# Design review of an antibody Fv against proline iminopeptidase

Target, proline iminopeptidase (possibly a single domain of it): MYEIKQPFHSGYLQVSEIHQIYWEESGNPDGVPVIFLHGGPGAGASPECRGFFNPDVFRIVIIDQRGCGRSHPYACAEDNTTWDLVADIEKVREMLGIGKWLVFGGSWGSTLSLAYAQTHPERVKGLVLRGIFCAGRLKRRG

Starting Fv: VH: EVQLQQSGAELVRPGASVKLSCTASGFTFTGQAMHWVKQRPEQGLEWIGRILLRIGSTRYAPKFQDKATITADTSSNTAYLQLSSLTSEDTAVYYCTRSIIDDFELRYYWGQGTTLTVSS VL: DIQMTQTTSSLSASLGDRVTISCRASQDLSNVLNWYQQKPDGTVKLLIYYAFILASGVPSRFSGSGSGTDYSLTISNLEQEDIATYFCQQSSSDGMTFGGGTKVEIK

Folding the sequences together gives this model.
Amino acid sequence: MYEIKQPFHSGYLQVSEIHQIYWEESGNPDGVPVIFLHGGPGAGASPECRGFFNPDVFRIVIIDQRGCGRSHPYACAEDNTTWDLVADIEKVREMLGIGKWLVFGGSWGSTLSLAYAQTHPERVKGLVLRGIFCAGRLKRRG
Amino acid sequence: EVQLQQSGAELVRPGASVKLSCTASGFTFTGQAMHWVKQRPEQGLEWIGRILLRIGSTRYAPKFQDKATITADTSSNTAYLQLSSLTSEDTAVYYCTRSIIDDFELRYYWGQGTTLTVSS
Amino acid sequence: DIQMTQTTSSLSASLGDRVTISCRASQDLSNVLNWYQQKPDGTVKLLIYYAFILASGVPSRFSGSGSGTDYSLTISNLEQEDIATYFCQQSSSDGMTFGGGTKVEIK
């Protein structure tokens, strides 16, 4: 478990007329960019998610998906499809000036990671899918 | 081609202040750090601090906390290093440098250096 | 505070020699370590990053090795253009730290 460092940069991004998503960066600003895509329930990402990554190696990007966690409006299902979320990820990537990144997802985040990588393969250097808890792991064992 | 161009050599008196500049060409400063490094022959390379160019957030090495002030102007893609209360120990070459992981390759850039001489 | 130590401040070698430069860190770097070459005119060039990955455009006679706290840069076949000072450098979320440098000269 790596040290949980505070974000060095965070904010809210308006991604549609009604949705605003929370985003943050932590770790090394000059490091390897990785985005963490949280699973369910709708609580968003917790600080412990930063601990999956060595903060000296990685530029760690975390978002709260539409309707989740710190994102507004909370629990809103309107305009909240998988493809809306894929578009949001791209808006965050462009805002942060990232060309390609690692994509790390677990549970629902694994499904979103696959949808994103299928839609934007040129933006994904690698894909890490944490085990589907009930079905075991779906990707190579670490 | 991406380059970091630093301001020219400075000759200043003890007790004065100086402001050095570093201008990037060939890309925008979105989401990336600019670092300042001091080099004296007997001390080698010393990290002074960095600024996150988009948001202005800074971090300094403890030795330079009260000596250096790093600022930036994103509209001109320029970072600045201000050194205060100059002494002979501040005589050195000062470099700006940045690195970025692009397609998992390290891209790095060093400015040509600015020589600062502090002499009465 | 991470300290980086290069105990050899200068060394002399002949053209064609195999030269090894050592670097020790005060704590485990997990291979997050770079090697730089500084020419006499002050020009700085990245040689190796993440302890062992050769930077783009760098000749294959350069290689990096080590892990944990102990790292090395090797020049397998010293050439005239390799006359320079070599620095190890760690990068972390807290900043950078450099070794003191090792100057390589032709004897």

The site consists largely of target loops and strands. The heavy chain covers target Phe8, His9 and Pro29 through Pro33, hydrogen-bonds to Asp30 and Arg59, and forms salt bridges with Lys100 and Lys125. The light chain meets target Lys5, Gly27, Val32 and Asp56.

All structures and effects of substitutions are inferred from computational predictions, not measured. Numbering is sequential along each chain, and the parent is the best design so far.

1. Heavy-chain I101L comes with light-chain Y50Q and S92D. Ile101 in CDR-H3 lies against target Gly31, Val32 and Pro33, Tyr50 against target Val32, and Ser92 against target Asp56. The resulting Fv is predicted to be a much looser binder than the parent. It has no reliable pose, but repulsion between the new aspartate and target Asp56 is one possible cause.

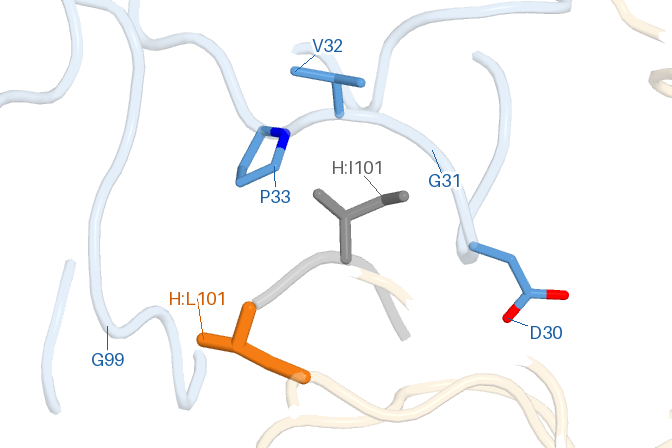
Heavy-chain I101L near target Gly31, Val32 and Pro33, with the old side chain gray, the new one orange and target residues blue. Here and below, any dashes link polar atoms that lie close in one sampled model; only those that persist from model to model count as bonds in the text.

2. Heavy-chain L52N and S99A accompany light-chain S93Y. Leu52 in CDR-H2 rests on target Phe8 and Pro29, and Ser99 grazes target Asp30. Ser93 in CDR-L3 fits against target Gly27 and hydrogen-bonds to Lys5 and, through its own backbone, Asp56. In the prediction, the set seems to hurt binding badly. Lost hydrophobic contact or crowding by tyrosine could be responsible.

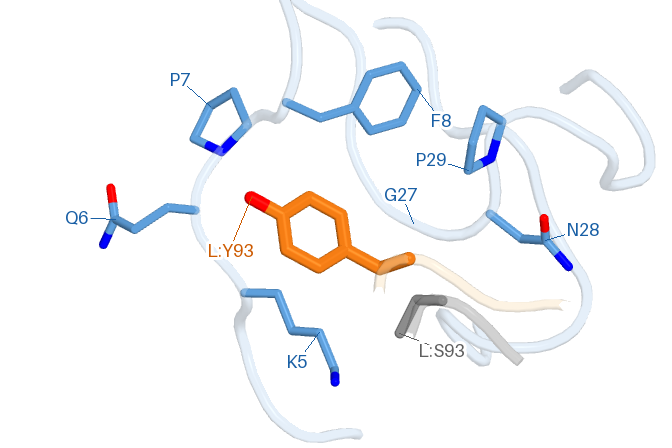
Light-chain S93Y near target Lys5, Gly27 and Pro29.

3. Heavy-chain G31D is paired with light-chain S91E. The Gly31 backbone in CDR-H1 hydrogen-bonds to target Arg59, while Ser91 just reaches target Asn28 and Asp56. With this pair, the modelled Fv appears to bind far less tightly. An added carboxylate near target Asp56 is again a suspect, though neither substitution is isolated.

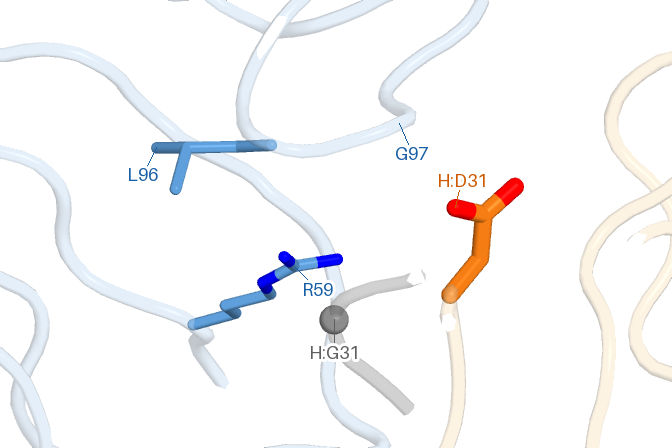
Heavy-chain G31D near target Arg59, Leu96 and Gly97.

4. Heavy-chain I55L alters a CDR-H2 residue resting on target His9, and light-chain S93E replaces the serine contacting target Lys5, Gly27 and Asp56. The pair is expected to lower affinity sharply. Glutamate may be too large and too acidic for the serine's place, and leucine's different branching may also matter.

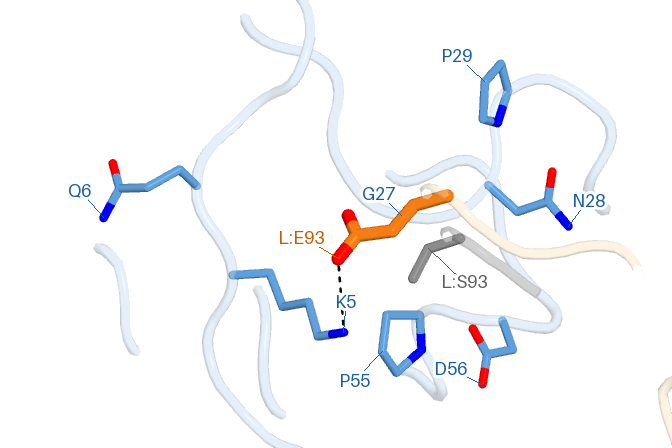
Light-chain S93E near target Lys5, Gly27 and Asp56.

5. Heavy-chain L52D and F104G join light-chain D94N. Leu52 covers target Phe8 and Pro29, Phe104 in CDR-H3 lies against target Val32, Trp101, Leu102 and Lys125, and Asp94 forms a salt bridge with target Lys5. The predicted association seems to deteriorate severely. Placing a charge on the nonpolar Phe8 and Pro29 patch is a plausible contributor.

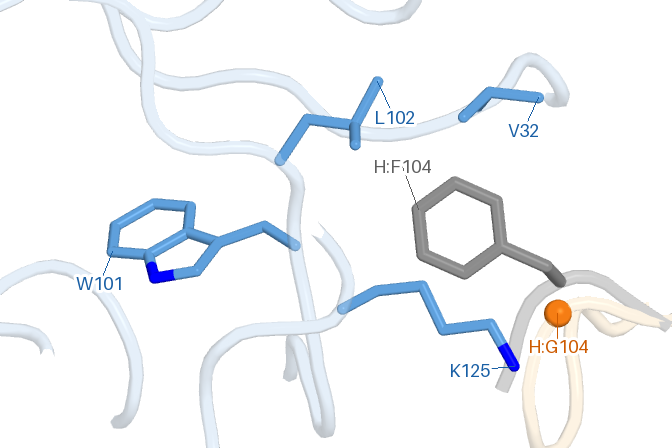
Heavy-chain F104G near target Val32, Trp101, Leu102 and Lys125.

6. Heavy-chain L52S shortens the side chain on target Phe8 and Pro29, and light-chain Y50F removes a hydroxyl from the ring on target Val32. The result is a looser predicted binder than the parent. No dependable pose emerges, but serine probably covers the nonpolar patch poorly.

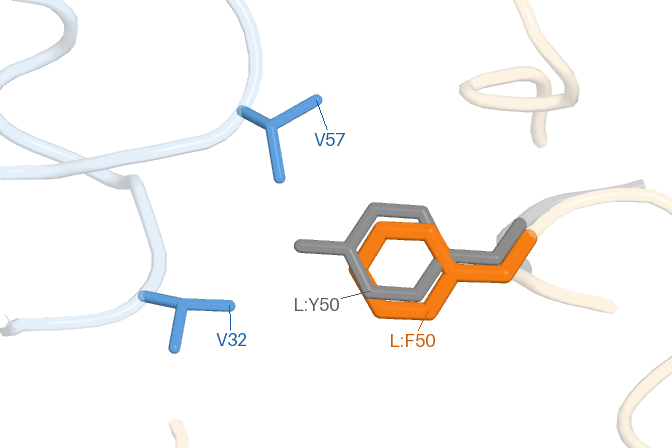
Light-chain Y50F near target Val32 and Val57.

7. Heavy-chain G31L and light-chain S92T and D94T change residues contacting target Arg59, Asp56 and Lys5, respectively. The modelled Fv appears to bind about as tightly as the parent, which is retained. Leu31 meets target His9 in place of the Arg59 bond, and Thr92 stays on Asp56. Target Lys5 loses both its salt bridge and its hydrogen bond with light-chain Ser93. Either these bonds contribute little or the new packing offsets them.

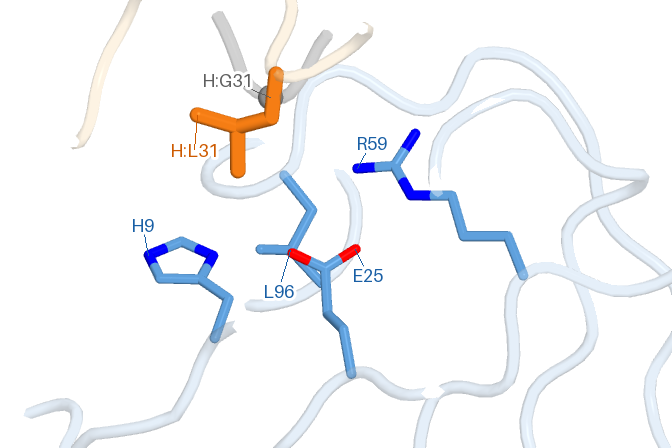
Heavy-chain G31L near target His9, Glu25, Arg59 and Leu96.

8. Heavy-chain I101V and F104D alter the two CDR-H3 residues against target Val32, while light-chain N31G changes one with no lasting contact. The set is expected to leave affinity roughly intact, and the parent stays. Val101 keeps only target Pro33, and Asp104 merely brushes target Lys125. Heavy-chain Asp103 loses its bridge to that lysine, and light-chain Ser93 leaves target Gly27. The aromatic ring therefore seems dispensable in this setting.

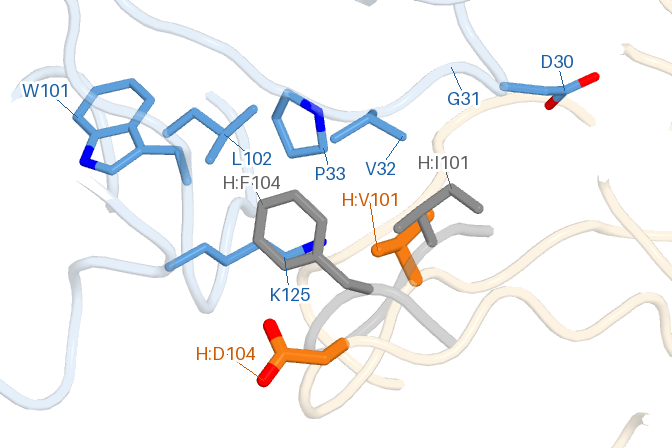
Heavy-chain F104D and I101V near target Val32, Pro33 and Lys125.

9. Heavy-chain S99R and F104D replace the serine beside target Asp30 and the ring against target Val32, Trp101, Leu102 and Lys125. As computed, the pair seems to hurt binding. Since F104D is tolerated in trial 8, albeit with different partners, suspicion falls on arginine, which may not fit at the base of CDR-H3.

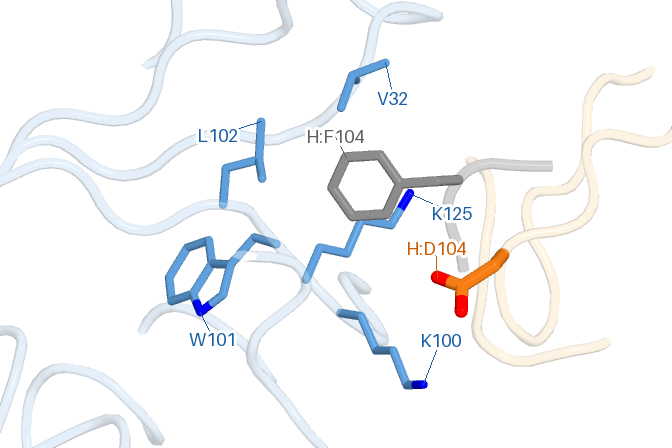
Heavy-chain F104D near target Val32, Lys100 and Lys125.

10. Heavy-chain I55G comes with light-chain S30D and S93G. Ile55 leans on target His9, Ser30 skims target Asn54, and Ser93 engages target Lys5, Gly27 and Asp56. The modelled association seems to deteriorate greatly. Two glycines remove contacting side chains and may make their loops too flexible.

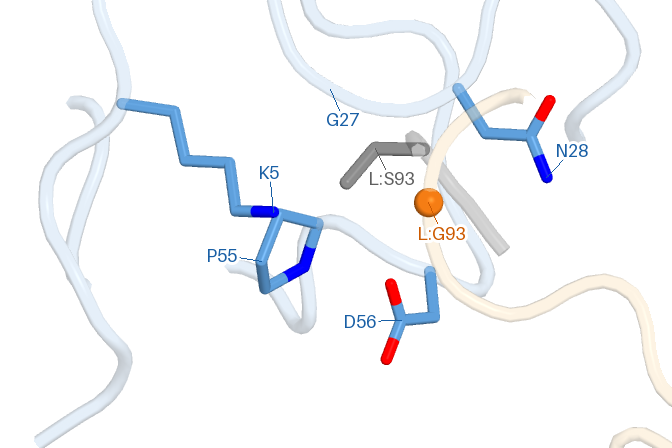
Light-chain S93G near target Lys5, Gly27 and Asp56.

11. Heavy-chain L52T, S99M and F104D replace the leucine on target Phe8 and Pro29, the serine by target Asp30 and the ring on target Val32 and its neighbours. The resulting Fv is predicted to be a far looser binder than the parent. Positions 52 and 99 are the likelier causes, since every change to either so far accompanies a loss.

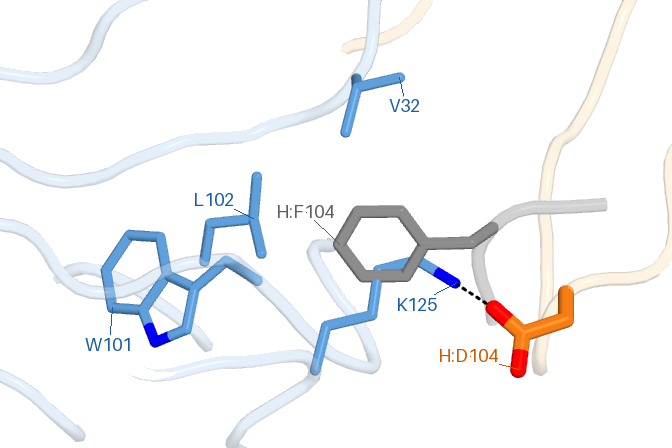
Heavy-chain F104D near target Val32, Trp101, Leu102 and Lys125.

12. Heavy-chain F104M exchanges that same ring for a flexible side chain, and light-chain V32A trims a residue lightly touching target Asp56 and Val57. In the prediction, the pair seems to hurt binding severely. No trustworthy pose results, and the parent's contacts do not explain so large a loss.

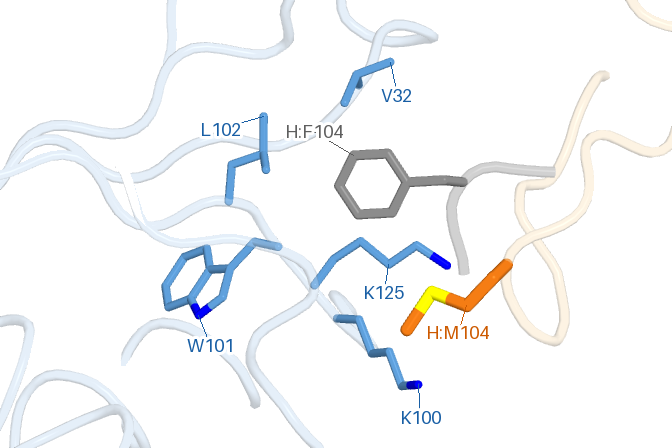
Heavy-chain F104M near target Val32, Lys100, Trp101 and Lys125.

13. Heavy-chain A33V and S99D change two residues at the edge of target Asp30, and heavy-chain I101V shortens the one on target Gly31 through Pro33. The modelled Fv appears to bind much less tightly. I101V is tolerated in trial 8, so crowding or charge repulsion around Asp30 is the likelier reason.

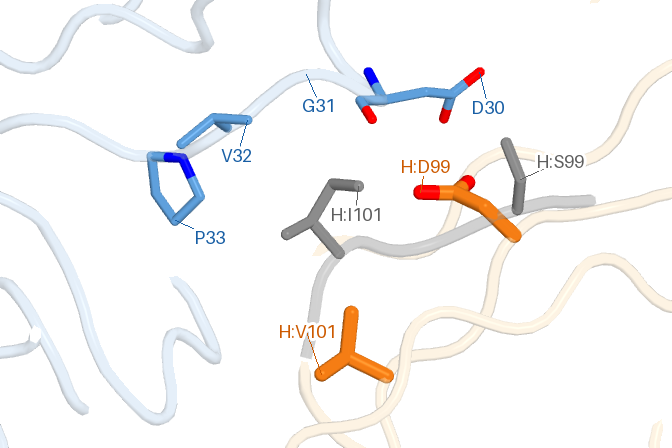
Heavy-chain I101V and S99D near target Asp30, Gly31, Val32 and Pro33.

14. Heavy-chain I101V is paired with light-chain A55Q. Ile101 lies on target Gly31 through Pro33, whereas Ala55 in CDR-L2 has no consistent contact. The pair is expected to raise affinity, and this design becomes the parent. Neither new residue holds a steady contact, but the pose shifts. In the heavy chain, Arg54 now hydrogen-bonds to the backbone of target Glu94, Tyr108 hydrogen-bonds to target Asp30, and Leu106 meets target Gly31, while Asp103 loses its bridge to target Lys100. The benefit seems indirect and cannot be assigned to either substitution.

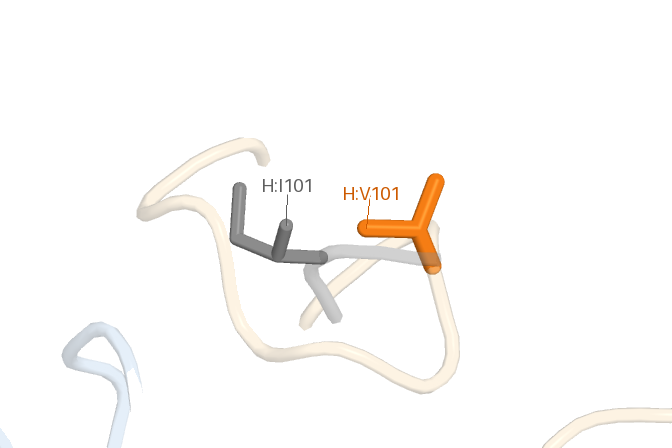
Heavy-chain I101V, with no target residue near enough to draw.

15. Heavy-chain Q32R, A33S and F104D are made together. In the parent, Gln32 has no stable contact, Ala33 just reaches target Asp30, and Phe104 only grazes target Val32 and Pro33. The predicted association seems to improve greatly, and all three are kept. The pose shifts again: Arg32 hydrogen-bonds to the backbone of target Asp30, Ser33 bonds to that residue through both backbone and hydroxyl, and Asp104 forms a salt bridge with target Lys100. Heavy-chain Phe29 gains packing against target Leu96 and heavy-chain Thr30 a backbone bond to target Arg59, while the contacts gained in trial 14 disappear. Better polar pairing probably explains the gain, though each substitution's share is unknown.

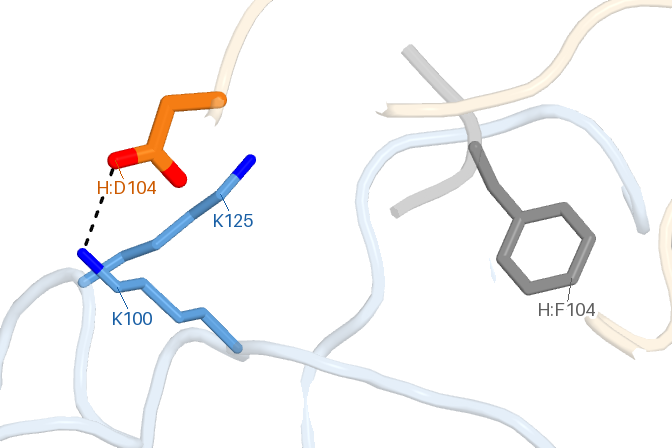
Heavy-chain F104D near target Lys100 and Lys125.

The best predicted design overall is that of trial 15, far ahead of the start and with a confidently modelled interface. It carries heavy-chain Q32R, A33S, I101V and F104D and light-chain A55Q.

Final Fv: VH: EVQLQQSGAELVRPGASVKLSCTASGFTFTGRSMHWVKQRPEQGLEWIGRILLRIGSTRYAPKFQDKATITADTSSNTAYLQLSSLTSEDTAVYYCTRSIVDDDELRYYWGQGTTLTVSS VL: DIQMTQTTSSLSASLGDRVTISCRASQDLSNVLNWYQQKPDGTVKLLIYYAFILQSGVPSRFSGSGSGTDYSLTISNLEQEDIATYFCQQSSSDGMTFGGGTKVEIK

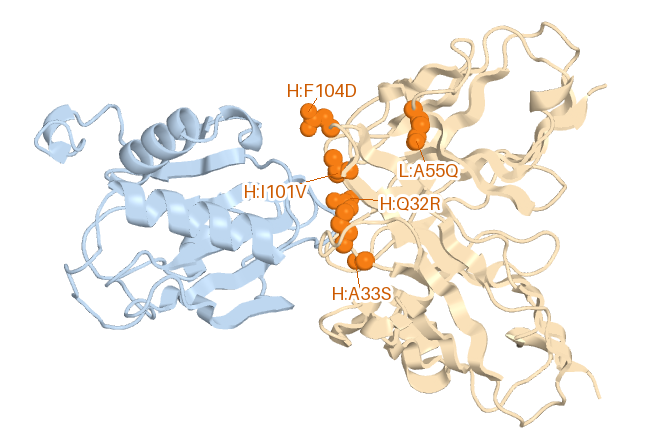
The final complex, with the target pale blue, the binder pale orange and side chains that differ from the start as orange spheres.

Against this target, the predictions favor hydrogen-bond donors around target Asp30, supplied here by heavy-chain Arg32, Ser33 and His35. They favor aliphatic side chains on target Phe8, Pro29 and His9, from heavy-chain Leu52 and Ile55, and the best design adds nonpolar contacts from heavy-chain Phe29 to target Leu96 and light-chain Val32 to target Val57. Small hydroxyl residues at light-chain 92 and 93 suit target Asp56. Acids sit well opposite lysines, with light-chain Asp94 at target Lys5 and, in the final pose, heavy-chain Asp104 at target Lys100. The predictions disfavor acids at light-chain 91 to 93 and every tested replacement of heavy-chain Leu52, Ile55 or Ser99 or light-chain Ser93, although all of this evidence comes from combined substitutions.